Designing a minibinder against a DUF2147 domain-containing protein

The surface this binder covers lies mostly along two strands and their connecting loop, near the C-terminal end of a DUF2147 domain-containing protein from Hyphomicrobiales. It offers a mix of hydrophobic and charged side chains, along with backbone groups that can form hydrogen bonds. The binder is a small protein of 63 residues with both strands and helices. All structures and outcomes described here are computed predictions, and none comes from an experiment.

Target sequence: MIDLLASSIVAVFTGLLSGPSAMATPFGIWQRADAQIEARFYPCGDKLCARVTAAKDKTARVRSGTALIQSAAKTGHNMWEGPVLDIDSSRTVAGVITLQGSETLSLKGCTATVFCRIDTWHRVK

Starting binder sequence: PASRYVVVYLIDSRGRLIDIEGGFPGLRDLRRAYRRFARRLRRSGSPAARRFLREFRAFLRSQ

The predicted pose of the binder on its target:
């Protein structure tokens, strides 16, 4: 009977130390999975912003400093929504950013609400 | 799983989802999907179906 209480206390402390949701943040340096674009994601007030820090696509009009995300509002746990630049088409589209852990995020850009391209991004820093 | 892909939602005039989400990784897959949607929606002939197919073609051109 007493052994159950001791085991429960240890399990609770172990769970607290691992902090499953701790430090999952969209902020930092991220790279698109095709390695063509790198961007800094940073806070702009209570919103999410991003600017390109490196681009390898020579045909794109995208340069370092280009705004990828100008102001995306948080709309849920690990989710932000706002206008994003579709770098490949140079068009602004409706964007949804979703954190999928500390090292991966999904950037979804839609036109006409029904045609969506989804890109995986990986953390650099 | 593909690191870049397209999903297409078929939504009626009331905003209700009717059909189809796909992971289309390339333009060939998108063109194939367009042909499938066109065959299904031609039976309807509705203005909404024609508008959807017109916008789908425009999306394909932007890719």
């Amino acid at each position: 009977m007493i052994d159950l209480l001791a085991s429960s206390i240890v399990a609770v402390f172990t769970g607290l130390l691992s902090g499953p949701s701790a430090m999952a943040t969209p902020f930092g340096i991220w790279q698109r999975a095709d390695a063509q674009i790198e961007a800094r994601f940073y806070p702009c007030g209570d919103k999410l912003c991003a600017r390109v820090t490196a681009a390898k696509d020579k045909t794109a009009r995208v340069r370092s400093g280009t705004a990828l995300i100008q102001s995306a509002a948080k709309t849920g746990h690990n989710m932000w929504e706002g206008p994003v630049l579709d770098i490949d088409s140079s068009r602004t589209v409706a964007g949804v950013i979703t954190l999928q852990g500390s090292e991966t995020l999904s950037l979804k850009g839609c036109t006409a609400t029904v045609f969506c391209r989804i890109d995986t991004w990986h953390r650099v820093k | 799983p593909a690191s870049r892909y397209v999903v297409v939602y078929l939504i009626d005039s009331r905003g209700r989802l009717i059909d189809i989400e796909g992971g289309f990784p390339g333009l060939r897959d998108l063109r194939r999907a367009y042909r499938r949607f066109a065959r299904r929606l031609r039976r309807s002939g509705s203005p909404a179906a024609r508008r959807f197919l017109r916008e789908f073609r425009a999306f394909l051109r932007s890719q």

At the start, the binder's first strand runs alongside the target, with the backbones of binder Y5, V7 and Y9 hydrogen-bonded to those of target I118, C116 and V114, respectively. The binder's second helix gathers F52, E55, F56 and F59 around target F115. Every substitution is in the binder, and each mutant is compared with the baseline, meaning the best design so far.

What happens when E55K reverses a charge in the second helix?

Prediction: E55K is expected to hurt binding. Binder E55 rests against target F115, whereas the lysine mutant cannot be placed on the target with confidence. The negative charge may matter, but E55 has no salt bridge to the target that would explain the result. The starting design remains the baseline.

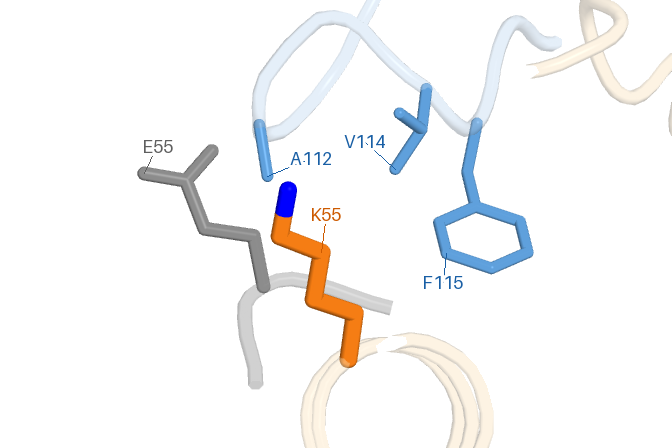
E55K beside target A112, V114 and F115, with the old side chain in gray, the new one in orange and target residues in blue. In every panel, a dashed line is a polar contact in that particular model; the text counts only contacts that most of the models share.

How does F59Y, which adds a hydroxyl to a ring in the same helix, affect binding?

Prediction: This substitution is predicted to diminish binding and is dropped. Binder F59 packs against target F115, but with tyrosine there is no reliable model of the complex. One possible reason is that a polar hydroxyl fits poorly among these hydrophobic rings.

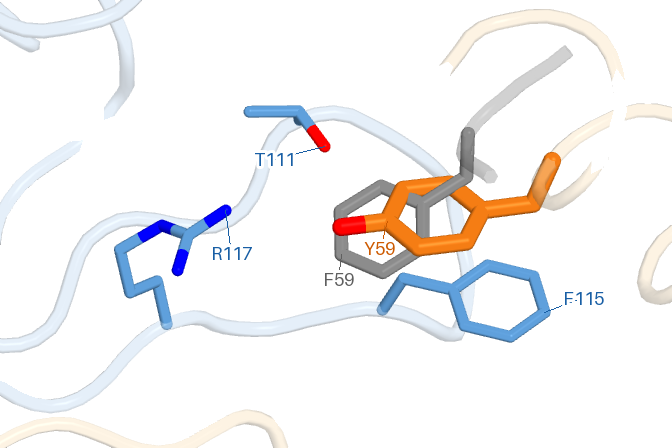
F59Y with target T111, F115 and R117.

What does R4L do at the beginning of the first strand?

Prediction: Leucine is expected to hurt binding badly, so the baseline stands. Binder R4 forms salt bridges with target D88 and D119, although it also sits near the like charges of target R32 and R117. The mutant has no dependable placement, suggesting that the salt bridges are worth more than any relief from repulsion.

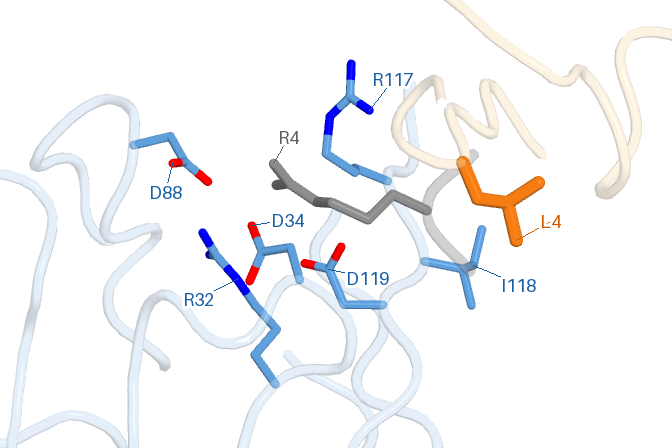
R4L laid onto the earlier design's pose, with target R32, D88, R117 and D119.

How does a large aromatic side chain, R4W, fare at that position?

Prediction: R4W is predicted to diminish binding sharply and is set aside. Tryptophan offers a broad packing surface but cannot replace arginine's salt bridges, and the binder's position again becomes uncertain. Both replacements point to a role for the positive charge in the starting arrangement.

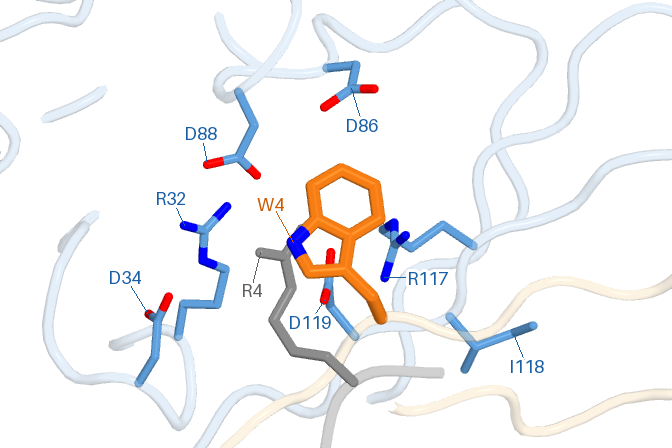
R4W laid onto the earlier design's pose, with target R32, D86, D88, R117 and D119.

What follows from P1M at the binder's N-terminus?

Prediction: P1M is predicted to boost binding and enters the baseline. Proline has no lasting contact with the target, while the longer, flexible methionine reaches target A33 and D34.

The binder also shifts. Its S3 gives up a backbone hydrogen bond with target T120, instead packing against target R117 and hydrogen-bonding to D119. Binder R4 moves away from target R32, loses its salt bridge with D88 and pairs with the backbone of I118, formerly the partner of binder Y5. The gain could come from methionine's own contacts, the altered strand pairing or both.

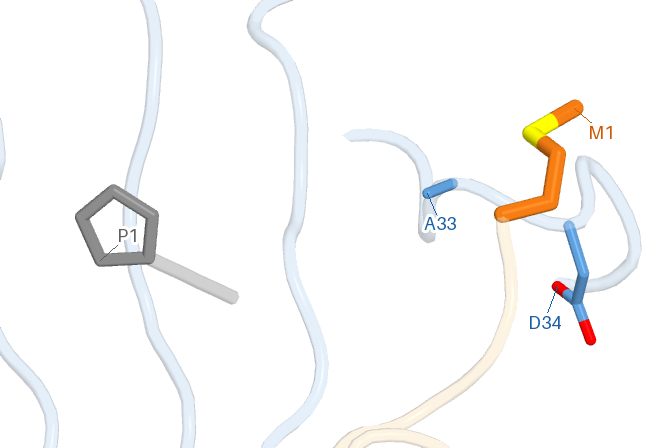
P1M near target A33 and D34, with the old binder laid onto the new pose.

What does R4L do in this shifted arrangement?

Prediction: Here R4L is expected to hurt binding, and arginine stays. Both side chains lie against target I118, and the backbone hydrogen bond to that residue survives. These unchanged contacts do not explain the preference for arginine.

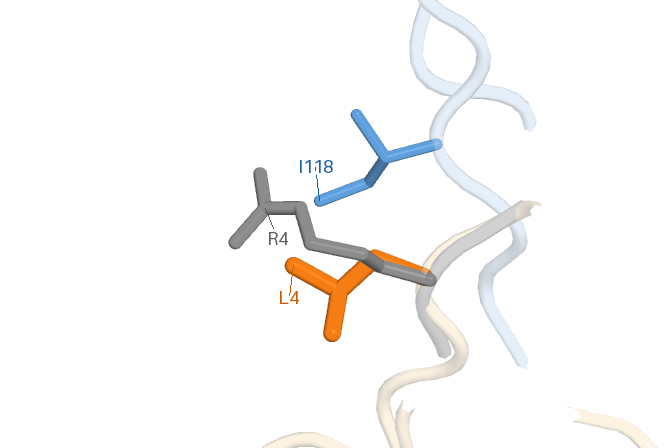
R4L beside target I118.

How does V6E, which puts an acid in the first strand, change binding?

Prediction: Glutamate is expected to help, and the baseline becomes P1M/V6E. It keeps valine's backbone hydrogen bond with target C116 while adding a salt bridge to target K108 and packing against I118. Its length and charge probably suit a spot where a hydrophobic side chain neighbors a lysine. The mutant comes out ahead even though binder M1 loses touch with target A33.

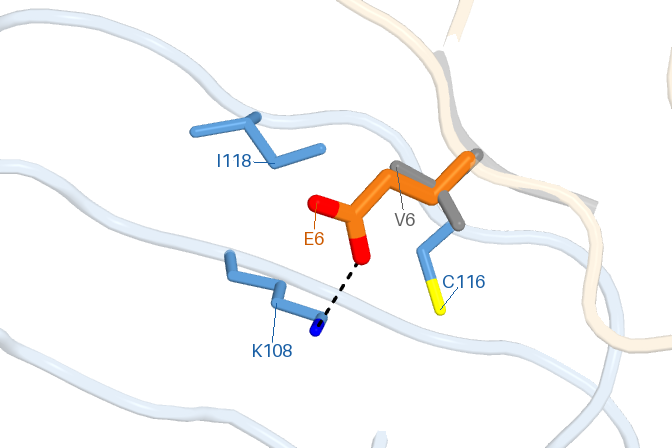
V6E with target K108, C116 and I118.

What is the effect of Y9A, which removes a ring from the second strand?

Prediction: Binding is expected to stay about the same. In this baseline, binder Y9 has no persistent target contact, and alanine only grazes target V114. Binder M1 regains its contact with target A33 without a clear benefit. The ring seems to contribute little at this stage, and Y9A is not carried forward.

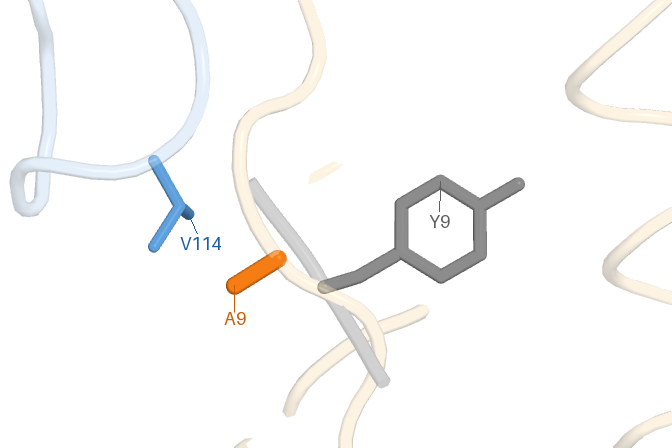
Y9A beside target V114.

What happens when F56N places a small polar residue in the second helix?

Prediction: F56N is predicted to diminish binding greatly and is discarded. Binder F56 sits against target F115, and the asparagine mutant yields no trustworthy bound arrangement. A short amide probably leaves a gap in the aromatic cluster and introduces polar groups with few partners.

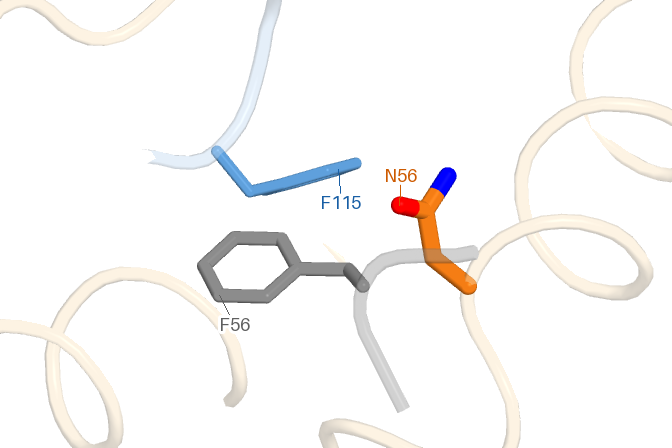
F56N laid onto the earlier design's pose, beside target F115.

How does the first strand respond to E6W?

Prediction: Tryptophan is expected to hurt binding, so E6 is retained. The salt bridge to target K108, the backbone bond to C116 and the contact with I118 give way to packing against target F115, C116 and R117.

The binder shifts as well. Its S3 leaves target R117 and D119 to pair with T120 again, while its R4 loses the backbone bond to target I118 and approaches target R32 and D34. This partial return to the starting contacts suggests that the bulky, uncharged ring suits the baseline's strand pairing poorly.

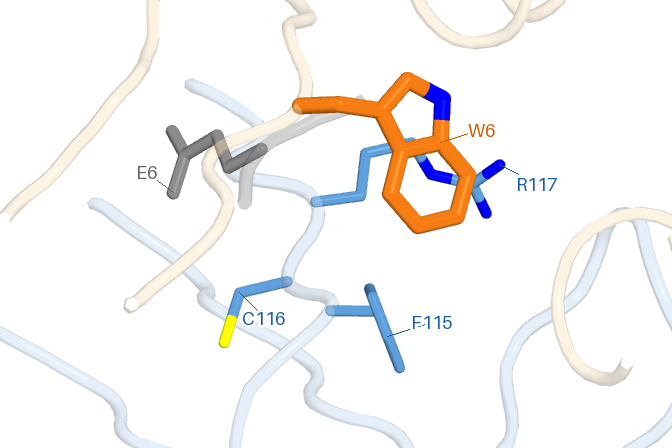
E6W with target F115, C116 and R117, with the old binder laid onto the new pose.

What does F52L, an exchange of aromatic for aliphatic, do in the second helix?

Prediction: Predicted binding is essentially unchanged. Leucine meets target F115 as phenylalanine does, so a sizeable hydrophobic side chain may be enough here. The baseline keeps F52.

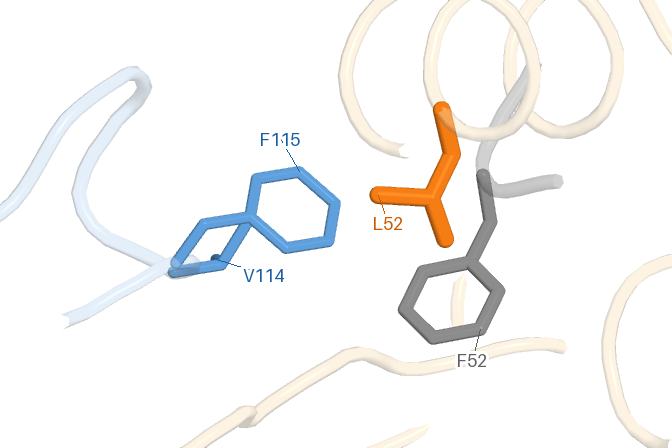
F52L with target V114 and F115.

What comes of V8K in the loop after the first strand?

Prediction: V8K is predicted to boost binding, making P1M/V6E/V8K the baseline. The backbone hydrogen bond with target V114 persists, while side-chain packing moves from target V114 to C116. Lysine's long hydrocarbon segment may provide useful reach. No salt bridge appears, so the contacts give no direct role to its charge.

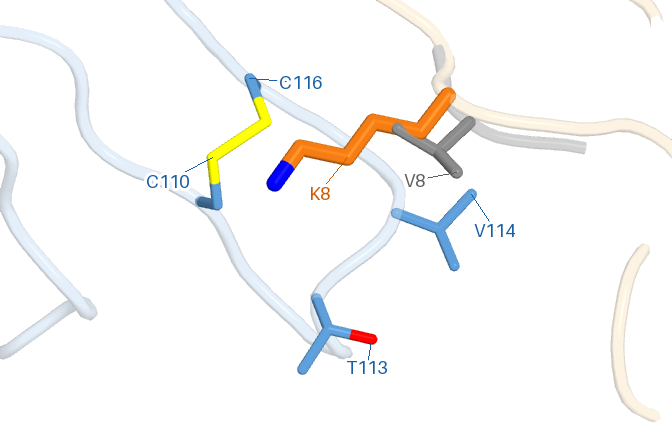
V8K with target C110, T113, V114 and C116.

How does G45P, in a loop ahead of the second helix, affect the design?

Prediction: Proline is expected to help binding, and G45P joins the baseline. Neither residue makes sustained contact with the target, so the interface offers no explanation. Proline restricts the backbone far more than glycine and may steady the loop in a useful shape.

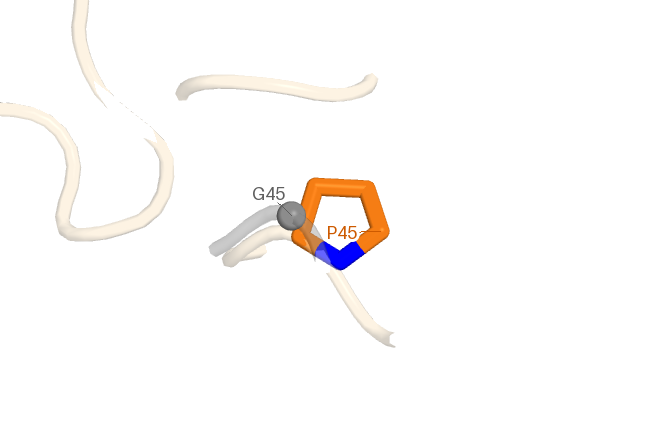
G45P, with no target residue close enough to be drawn.

What happens when I18V shortens a side chain in the third strand?

Prediction: The shorter side chain is predicted to diminish binding and is not kept. Binder position 18 has no steady partner on the target in either form. Removing a carbon might loosen the binder's own packing, though the target contacts cannot establish this.

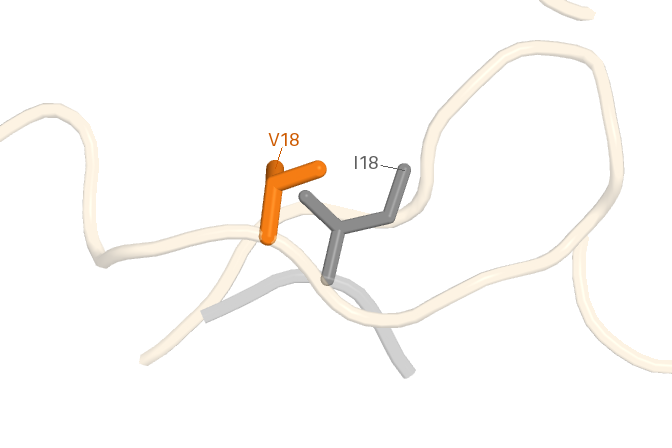
I18V, with no target residue near enough to appear.

And when V7I lengthens a side chain in the first strand?

Prediction: Little change in binding is expected, and V7 stays. Valine and isoleucine both lean on target F115, which apparently accommodates either. Binder K8 picks up its contact with target C116, one that comes and goes between models, without an overall gain.

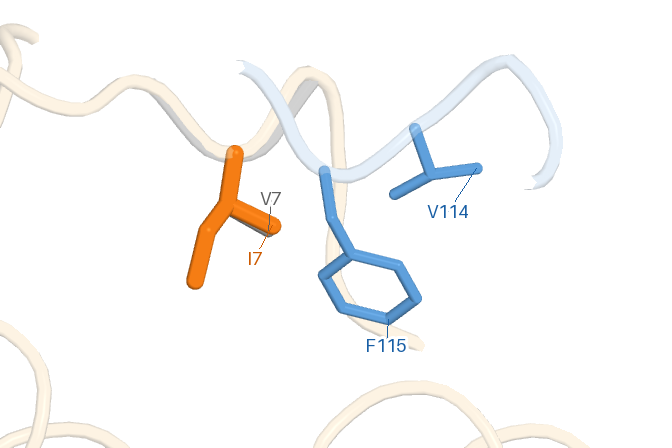
V7I with target V114 and F115.

What does E6I, a branched hydrophobic substitution in the first strand, do to binding?

Prediction: E6I is expected to hurt severely, leaving the baseline as it is. Isoleucine preserves the backbone bond to target C116 and the packing against I118, but it cannot form the salt bridge with K108. Binder S3 also loses a hydrogen bond to target R117, and binder F52 loses contact with target V114. Glutamate's advantage over valine, tryptophan and isoleucine suggests that charge pairing is central at this position.

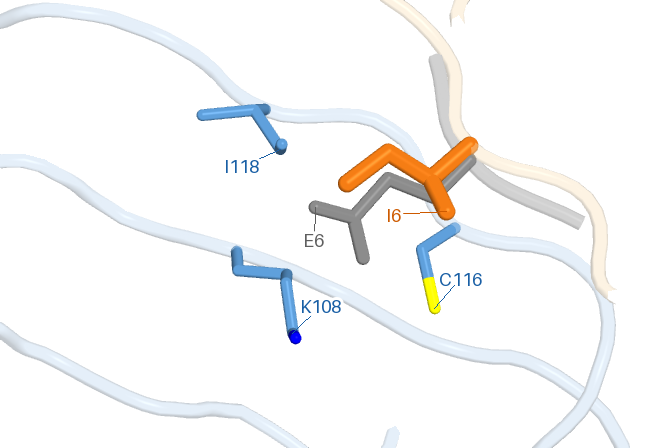
E6I with target K108, C116 and I118.

How does R4N, which is polar but uncharged, fare in the first strand?

Prediction: Asparagine is predicted to diminish binding steeply, so R4 remains. The backbone bond and packing with target I118 both survive, although neighboring binder S3 no longer rests against target R117. That difference hardly explains so large an effect. Arginine's length or charge may matter in ways these contacts miss.

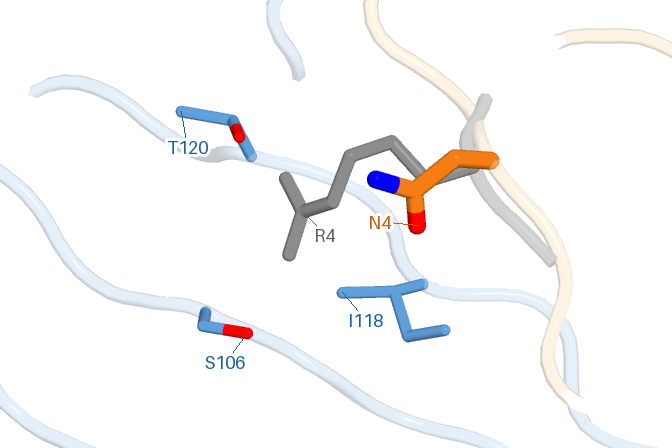
R4N with target S106, I118 and T120.

What is the effect of S44N, next to binder P45 in the loop?

Prediction: This mutant is expected to hurt binding and is left behind. Neither serine nor asparagine holds a contact with the target, which leaves the cause open. Serine may simply fit the local loop shape better.

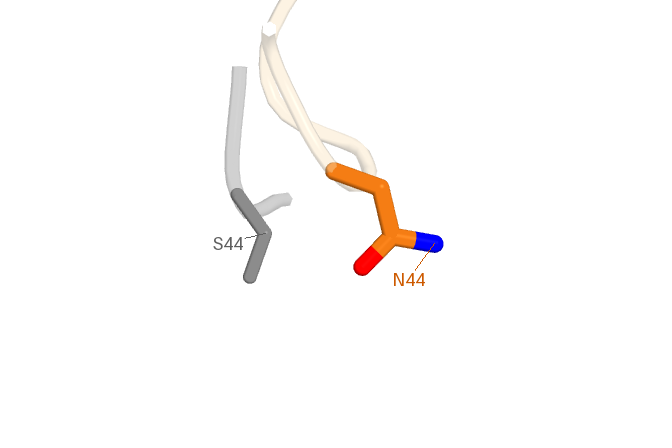
S44N, with no target residue close enough to be shown.

What happens when F56Y adds a hydroxyl in the second helix?

Prediction: F56Y is predicted to diminish binding greatly, and phenylalanine is retained. Tyrosine still meets target F115, and binder K8 gains packing against target C116, so lost contacts do not account for the result. Together with F56N, it suggests that this position tolerates polar groups poorly, even when the ring is preserved.

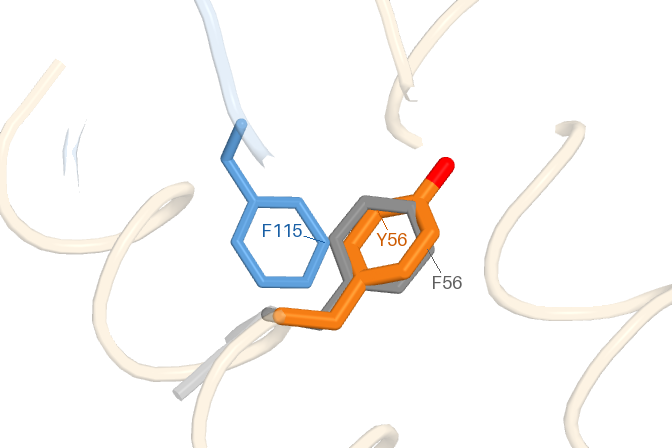
F56Y beside target F115.

The best design overall is P1M/V6E/V8K/G45P. Together these substitutions are predicted to boost binding greatly over the starting design, and the interface is modelled with confidence.

Final binder sequence: MASRYEVKYLIDSRGRLIDIEGGFPGLRDLRRAYRRFARRLRRSPSPAARRFLREFRAFLRSQ

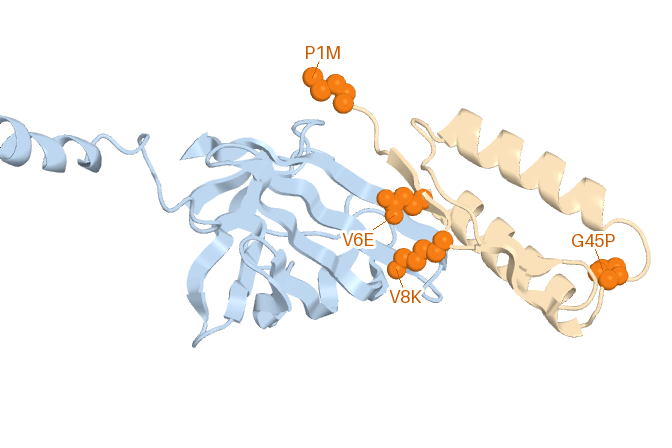
The whole final complex, with the target in pale blue, the binder in pale orange and the side chains of P1M/V6E/V8K/G45P as orange spheres.

Against this target, the predictions favor a binder strand whose positions 4, 6 and 8 pair with the backbones of target I118, C116 and V114. They favor arginine at 4, a glutamate at 6 that can reach target K108, and lysine over valine at 8. Binder S3 extends the interface through hydrogen bonds to target R117 and D119.

The predictions also favor a hydrophobic enclosure around target F115, built from binder positions 7, 52, 56 and 59. Valine or isoleucine serves at 7 and phenylalanine or leucine at 52, while phenylalanine is preferred at 56 and 59. Elsewhere in the binder, M1, I18, S44, P45 and E55 each fare better than the alternative tried, despite having no steady target contact in the final model. For predicted binding, the changes to avoid most are replacing binder R4 with an uncharged residue, trading the acid at position 6 for a hydrophobic side chain, and bringing polar groups into the aromatic cluster, especially at position 56.